# Side-chain replacements at a modelled nanobody interface with a YceI-like protein

The starting design was a nanobody (VHH) of 118 residues that took up no reliable position on its target, a lipid/polyisoprenoid-binding YceI-like domain-containing protein from Bdellovibrio. The target sequence may represent one domain of that protein.

Target: MRTLLFSVIATSLVTTTAYATKFDVDKAHTNVSFTAPHLMVSKVKGRFDQVSGTFEFDEKSMKLSDINVTIKTESINTNEADRDKHMRSPDFFDVAKFPEMTFKSTNVKYDKNKPDKVEGDLTIRGITKKVTLDVDYNGAVTDPWGNRVITFEAEGEVNRKDFGLNWNKAMDKGGFVVGDKIKIEIDGEAKVAAAPTAPKK

Starting design: QVQLVESGGGLVRPGGSLRLSCAASGSISDINAMGWYRQAPGKQRELVARIRSSGYRLYADSVKGRFTISRDNAKNAVYLQMNSLKPEDTAVYYCNASKFGPIKAKYWGQGTQVTVSS

Backbone model:
Amino acid sequence: MRTLLFSVIATSLVTTTAYATKFDVDKAHTNVSFTAPHLMVSKVKGRFDQVSGTFEFDEKSMKLSDINVTIKTESINTNEADRDKHMRSPDFFDVAKFPEMTFKSTNVKYDKNKPDKVEGDLTIRGITKKVTLDVDYNGAVTDPWGNRVITFEAEGEVNRKDFGLNWNKAMDKGGFVVGDKIKIEIDGEAKVAAAPTAPKK
Amino acid sequence: QVQLVESGGGLVRPGGSLRLSCAASGSISDINAMGWYRQAPGKQRELVARIRSSGYRLYADSVKGRFTISRDNAKNAVYLQMNSLKPEDTAVYYCNASKFGPIKAKYWGQGTQVTVSS
């Protein structure tokens, strides 16, 4: 009697766990600026000096995902101290109640295999709206400490009234309008985040 | 279309200075950023400095405090003043211009050689 032996070949799937290529926005080398019409013939330019954020980016595939940006609203800077104090008040950002603005990506669109547009949820003054930013990857360097540093730009336009920024004292009386469309420009750097530390034996 | 012409490269000793120039011509009314990239032998092209039409400047850490980018918006020209040059600054330097917005475009110059050696 010949006994048939069934050999079970266990195929072990070797999954290599790659660290996500996570980047930290470098606030010292990132400018988040805006331009708002103040009068019909003039513009107010300002920036936010305290920005942080993370995203995942693969330089080979150009895949961009999981963008999370936080801006401290108290860091508003229009180079005019009394205006900045007013913009921190309940009339504008109300930094006591709303200390942060946030952006979280929901979709990334590509053109010629490069990131082109980022869709996401922008929260200002506790109000969340979907926005689209035009984005561009501008290249990379390796710094003297061996960190991979990437450079990027982003632009967008928002309507301040969508976020409850409705203050327009005195500007409505003469038919002059402080424009509702706010141009946002971002020029920045990001560094590869440190790899997780291996567990102690 | 946009054409970029670089000038000002050359051979210089360590500690010396060079000034690079780049002039844009063609359909230039909507260029919103210009800058400089460099590529050393056997290395990838890397950003050196970039300036927007608004005047905002961005520098690689390796050149901060030594290099200064400036722009003449009337001429659509960009300049790179390179001081305290080091041998590691040796590369081909490329001018770049970009149109940024709904219709994006990037333009590159032919490159100018910068060599820093004793």

All structures here were computed, and every reported effect on binding is a computational prediction, not an experimental measurement. Residues are numbered sequentially along each chain, not by an antibody numbering scheme. Each variant was compared with the parent sequence, the best design up to that point.

## 1. R50Y+G101A

These replacements exchanged a CDR2 arginine for tyrosine and added a methyl group in CDR3. Neither original residue had assignable contacts. The variant was disfavored by the calculation, and the starting design remained the parent sequence. The nanobody still lacked a settled position, so no contact explained the decline.

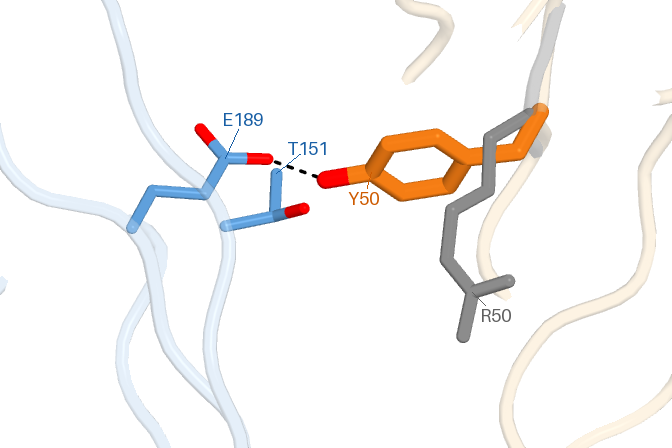
R50Y near target T151 and E189, with the old binder overlaid on the new pose; in the close-ups, old side chains are gray, new ones orange and target residues blue. Throughout, dashed lines are the polar contacts of just the one model drawn; only those that persist from model to model count as bonds in the text.

## 2. N32R+R52N+F100L+P102R

The replacements spanned CDR1 (32), CDR2 (52) and CDR3 (100 and 102), none of which yet had defined partners. The modelled interface improved, and this variant became the parent sequence.

The nanobody now settled against the target's strands. Its R32 formed salt bridges with target E153, E185 and D187, and its N52 hydrogen-bonded to D187. Binder L100 only grazed target E155, K183 and E185, and binder R102 grazed E155. An arginine among clustered carboxylates offered a plausible anchor, although the four contributions could not be separated.

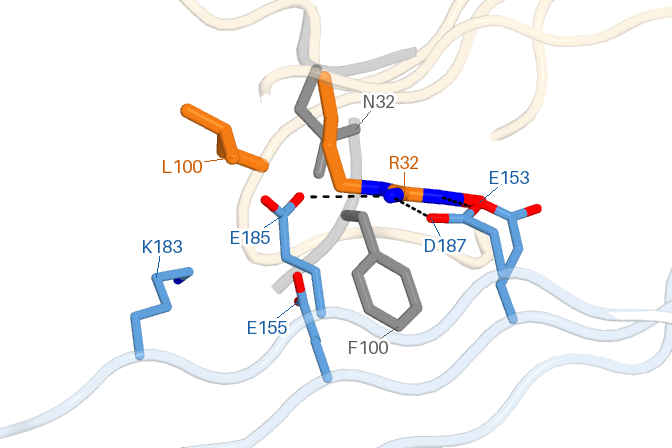
F100L and N32R with target E153, E155, K183, E185 and D187, the old binder overlaid on the new pose.

## 3. K104L

In CDR3, K104 had formed a salt bridge with target D116, hydrogen-bonded to the backbone of D116 and V135, and packed against D116 and D136. With leucine there, the nanobody was less likely to bind, by the model, and the parent sequence was kept. No dependable pose remained, probably because a purely hydrocarbon side chain suited this polar, acidic patch poorly.

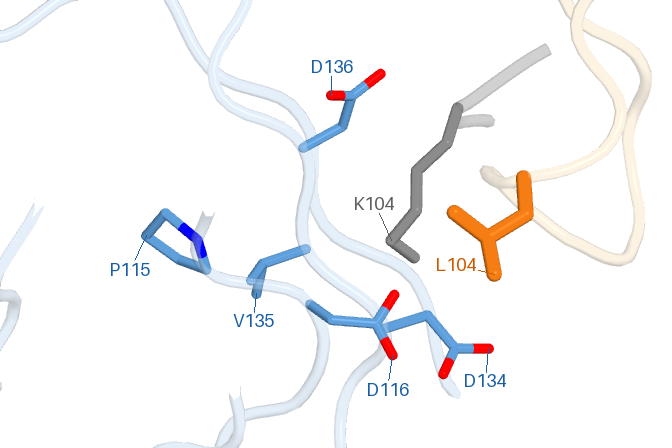
K104L with target D116, D134, V135 and D136.

## 4. R50S+S98D

Binder R50 had hydrogen-bonded to target N138 and rested against E153, which S98 in CDR3 touched only lightly. The modelled interface deteriorated, and the variant was dropped. Its placement became uncertain. Removing a positive charge and adding a negative one near the same glutamate could each have been responsible.

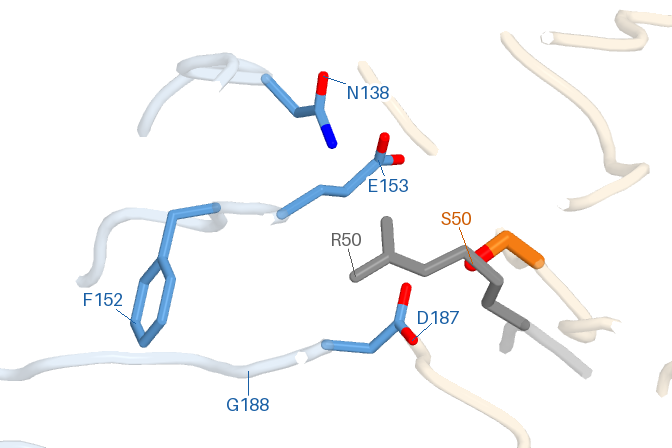
R50S with target N138, E153 and D187.

## 5. L58Y+L100Y

L58 in CDR2 had packed against target H29 and G188, while L100 had made marginal contact with E155, K183 and E185. The calculation strongly favored the two tyrosines, and both were carried forward.

Binder Y58 lay against target T151 and E189 and hydrogen-bonded to E189. Binder Y100 lay against K183 and E185 and hydrogen-bonded to E185. Elsewhere, binder Y56 gained contact with target D187, and binder K104 traded its hydrogen bonds to the target backbone at D116 and V135 for a salt bridge with D111. Broad rings probably covered the sheet better than leucines, but their individual shares were unresolved.

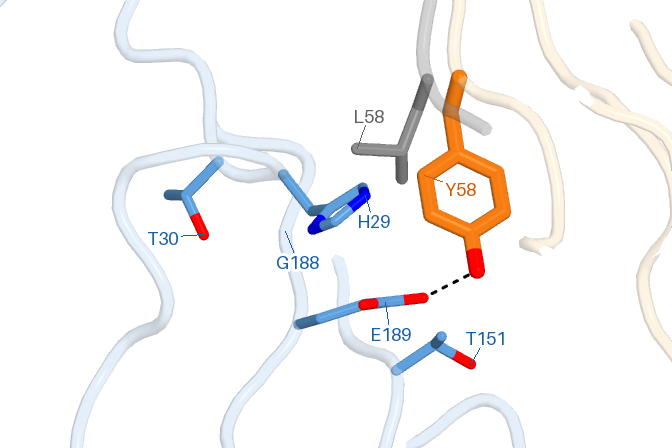
L58Y with target H29, T151, G188 and E189.

## 6. I28T+Y100F

I28 in CDR1 had no persistent target contact, whereas Y100 packed on target K183 and E185 and offered its hydroxyl to E185. This variant was more likely to bind, by the model, and became the parent sequence.

Binder T28 likewise made no steady contact. F100 lacked the hydrogen bond but extended its packing to target E155. Binder Y58 gained a hydrogen bond to target T151, while framework L47 lost contact with it. The hydroxyl at position 100 thus appeared dispensable, though neither replacement could be credited alone.

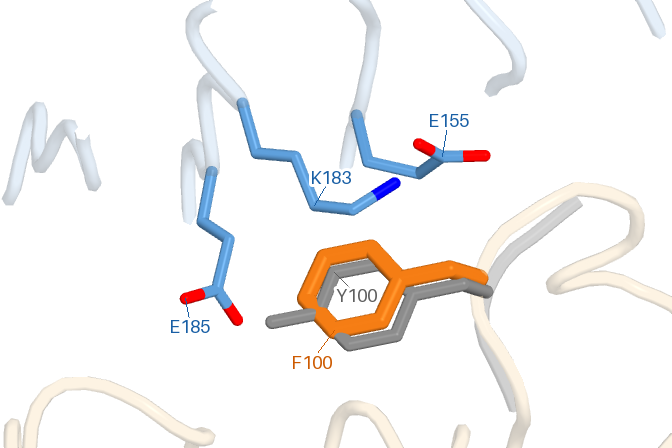
Y100F with target E155, K183 and E185.

## 7. Y58L

Y58 had both packed against and hydrogen-bonded to target T151 and E189. Restoring leucine made the modelled interface deteriorate sharply, so tyrosine stayed.

Binder L58 packed against target G188 and E189 but could form neither hydrogen bond. Binder Y56 gained a bond to the target T30 backbone, while the salt bridge from binder K104 to target D111 was among several losses. This single replacement isolated the value of Y58, which probably lay in combining a ring with a hydroxyl.

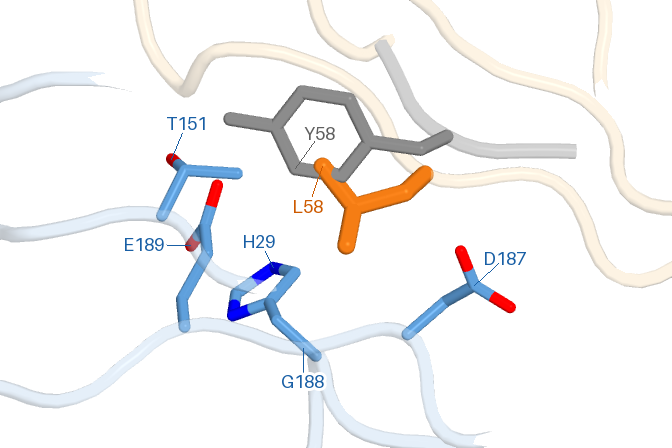
Y58L with target T151, G188 and E189.

## 8. N52R

N52 had sat against target E185 and D187, hydrogen-bonding to the latter. The return to arginine was heavily disfavored by the calculation and was not retained. The nanobody lost its defined position. Despite its complementary charge, arginine may have been too long for this site, or may have crowded binder R32 and R50, which already engaged target D187.

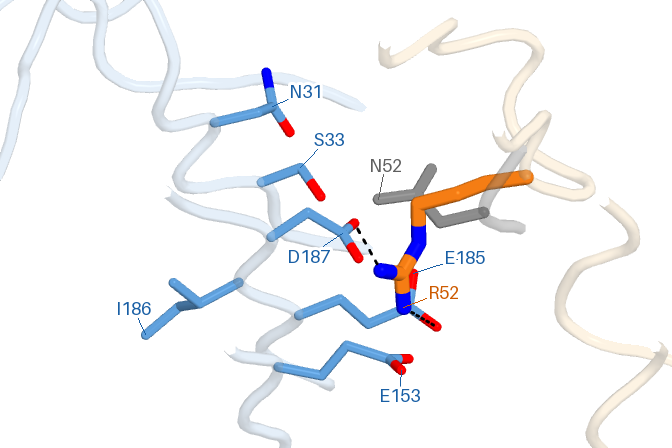
N52R with target E153, E185 and D187.

## 9. R50N+N52T

By now, binder R50 formed salt bridges with target E153 and D187 alongside its hydrogen bond to N138, and binder N52 was bonded to D187. The variant was much less likely to bind, by the model, and the parent sequence stood.

Binder N50 had no lasting contact, and T52 scarcely reached target D187. Neighboring S53 lost its backbone hydrogen bonds to target K45 and E185. The shorter side chains seemed unable to sustain the polar network of CDR2, though either could have caused most of the loss.

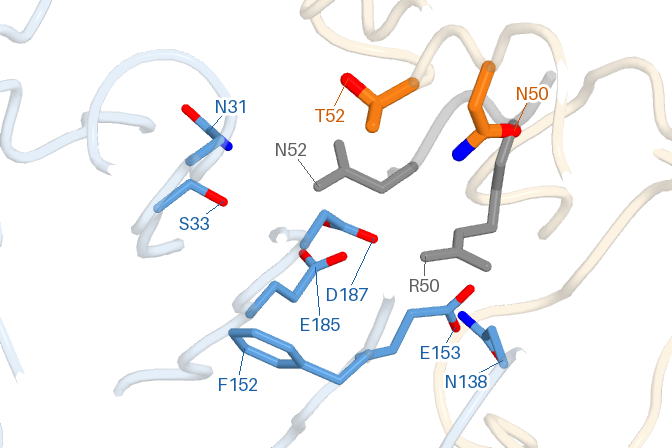
R50N+N52T with target N138, E153, E185 and D187.

## 10. R32N+Y58L

R32 had bridged target E153, E185 and D187, and Y58 had engaged T151 and E189. The modelled interface deteriorated markedly, and both replacements were discarded.

The nanobody shifted. Its N32 hydrogen-bonded to target E153 and D187, its L58 moved onto V141 and V149, and its R50 lost N138 and E153. A neutral amide was probably a poor substitute for arginine here, but Y58L alone had been very damaging, so the cost of R32N remained uncertain.

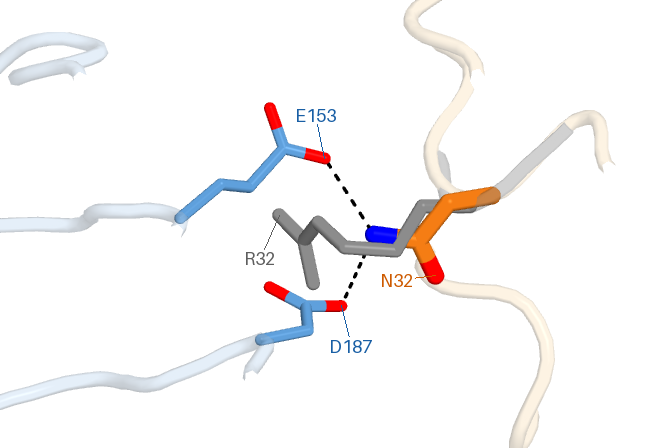
R32N with target E153 and D187, the old binder overlaid on the new pose.

## 11. S54N

S54 in CDR2 had hydrogen-bonded to target E185. With asparagine, the modelled interface was essentially unchanged, and the parent sequence kept its serine.

Binder N54 bonded to target T35, E185 and the F34 backbone, and packed against S33 and K45. The richer contacts brought no evident benefit, perhaps because burying an amide cost about as much as its bonds returned.

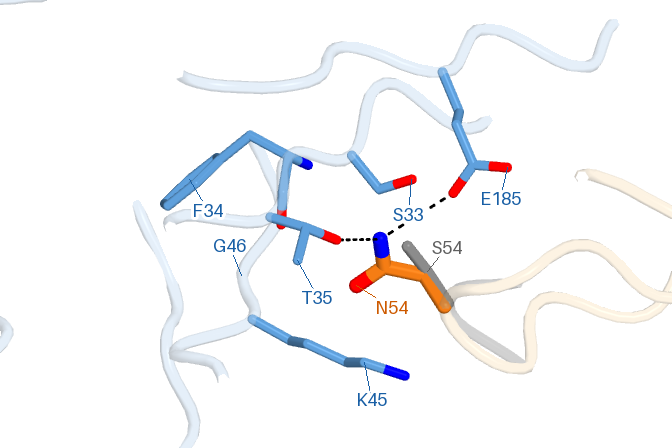
S54N with target S33, F34, T35, K45 and E185.

## 12. F100K

F100 had lain across target E155, K183 and E185. Lysine made the nanobody far less likely to bind, by the model, and phenylalanine was retained.

Binder K100 only brushed target E155. Binder R32 lost its packing on target E185, and binder Y58 lost T151. The site apparently rewarded a flat surface over the aliphatic parts of these charged side chains more than another positive charge, which target K183 may also have repelled.

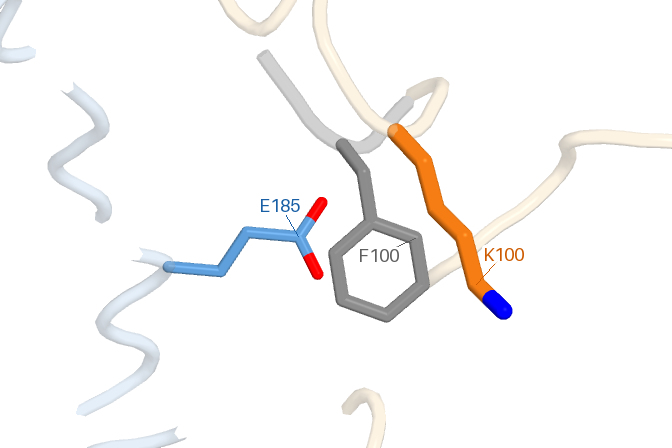
F100K with target E185, the old binder overlaid on the new pose.

## 13. R50Y+Y56T

R50 had engaged target N138, E153 and D187, while Y56, also in CDR2, packed against N31 and D187. The calculation strongly disfavored this pair, leaving the parent sequence in place. No reliable pose was found. Losing either the salt bridges or the ring at position 56 could have unsettled the loop.

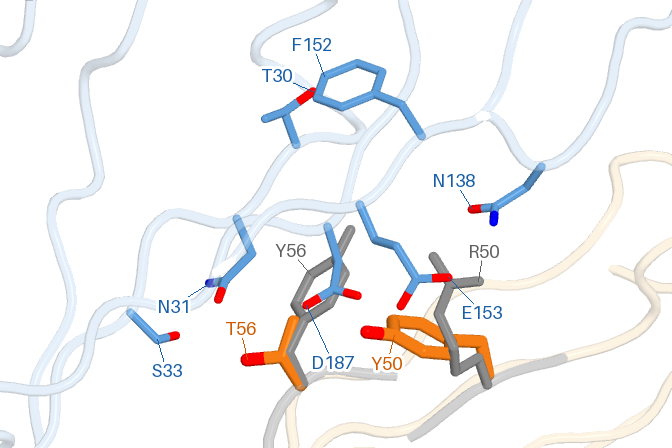
R50Y+Y56T with target N31, N138, E153 and D187, the variant overlaid on the earlier design's pose.

## 14. Y58K+G101H

Y58 had been bonded to target T151 and E189, and the backbone of G101 to E155. The modelled interface deteriorated, and neither replacement was kept.

Binder K58 packed against the same partners and formed a salt bridge with target E189, while H101 preserved the backbone bond. Framework K64 lost its hydrogen bond to target H29. The new ion pair may not have compensated for the tyrosine, although the histidine could also have carried a cost.

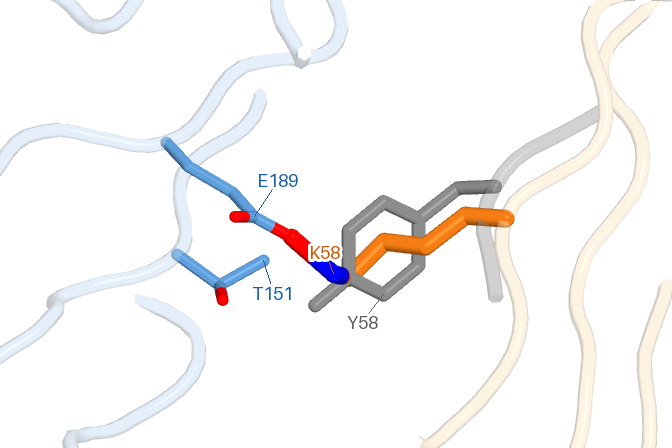
Y58K with target T151 and E189.

## 15. Y56N+Y58V

These CDR2 tyrosines had covered target N31 and D187 (Y56) and T151 and E189 (Y58). The variant was much less likely to bind, by the model, and was set aside.

In a shifted pose, binder N56 rested on target H29, and V58 made only glancing contact with V141, T151 and E189. Binder R32 exchanged its salt bridge with target E185 for one with E155. Together, the rings had probably helped hold the nanobody in register.

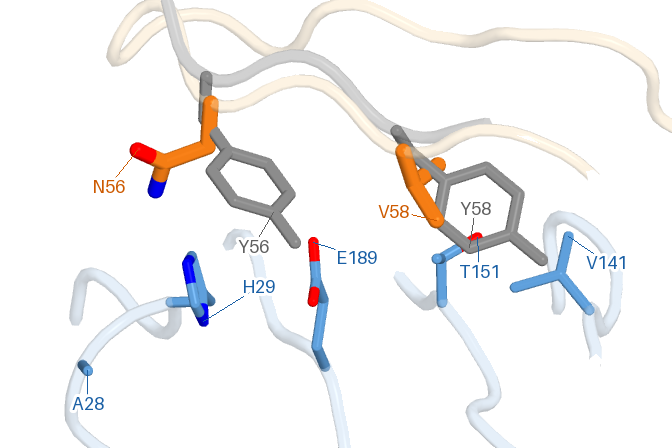
Y56N+Y58V with target H29, V141, T151 and E189, the old binder overlaid on the new pose.

## 16. K104S

K104 had formed a salt bridge with target D111 and a hydrogen bond to its backbone, and had packed against D116 and D136. Serine was favored by the calculation and was carried forward.

Binder S104 hydrogen-bonded to target D116 and still packed against D136. Taken with the earlier leucine result, this suggested that the position needed polarity but not necessarily charge. A short hydroxyl side chain may also have been less costly to immobilize than lysine.

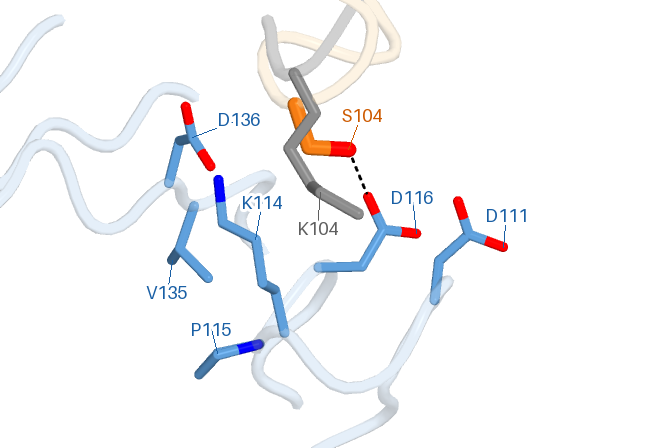
K104S with target D111, D116 and D136.

## The resulting design and the target's preferences

The best design overall carried I28T+N32R+R52N+L58Y+P102R+K104S, with position 100 back at its original phenylalanine. It had a confidently predicted interface and was far more likely to bind than the starting design, by the model.

Final design: QVQLVESGGGLVRPGGSLRLSCAASGSTSDIRAMGWYRQAPGKQRELVARINSSGYRYYADSVKGRFTISRDNAKNAVYLQMNSLKPEDTAVYYCNASKFGRISAKYWGQGTQVTVSS

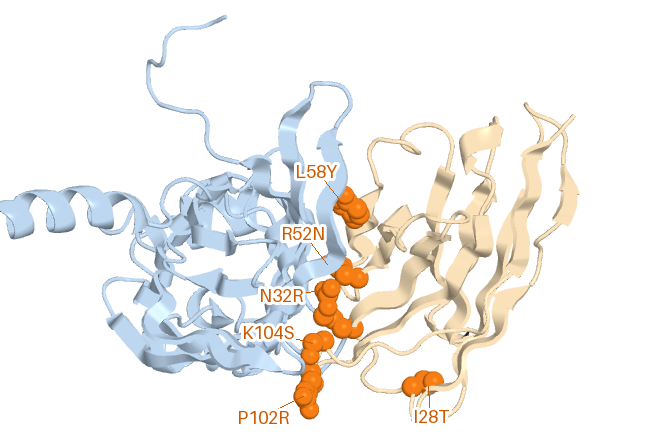
The final complex, with the target in pale blue, the binder in pale orange and side chains differing from the start as orange spheres.

The predictions favored a binder matched to a largely acidic sheet surface. At its center, binder R32 and R50 paired with target E153 and D187, and R32 also with E185, although neither arginine was replaced alone. Binder N52, S53 and S54 supplied compact hydrogen-bonding groups to target D187 and E185, with asparagine tolerated at 54.

Aromatic residues flanked this center. The calculation preferred tyrosine at binder position 58, over target T151 and E189, and phenylalanine at 100, over E155, K183 and E185. Binder Y56 covered target N31 and D187, though its contribution was never isolated. In CDR3, I103 packed across target D134 to D136 and E153 to E155, R102 paired with D111, and K106 with D136 and E153. Position 104 did best with a small polar side chain facing target D116.

The predictions argued against leucine at binder positions 58 and 104, and against combinations that removed the central arginines or both CDR2 tyrosines. They also disfavored adding positive charge indiscriminately: despite the surrounding carboxylates, arginine at 52 and lysine at 100 each made predicted binding much worse.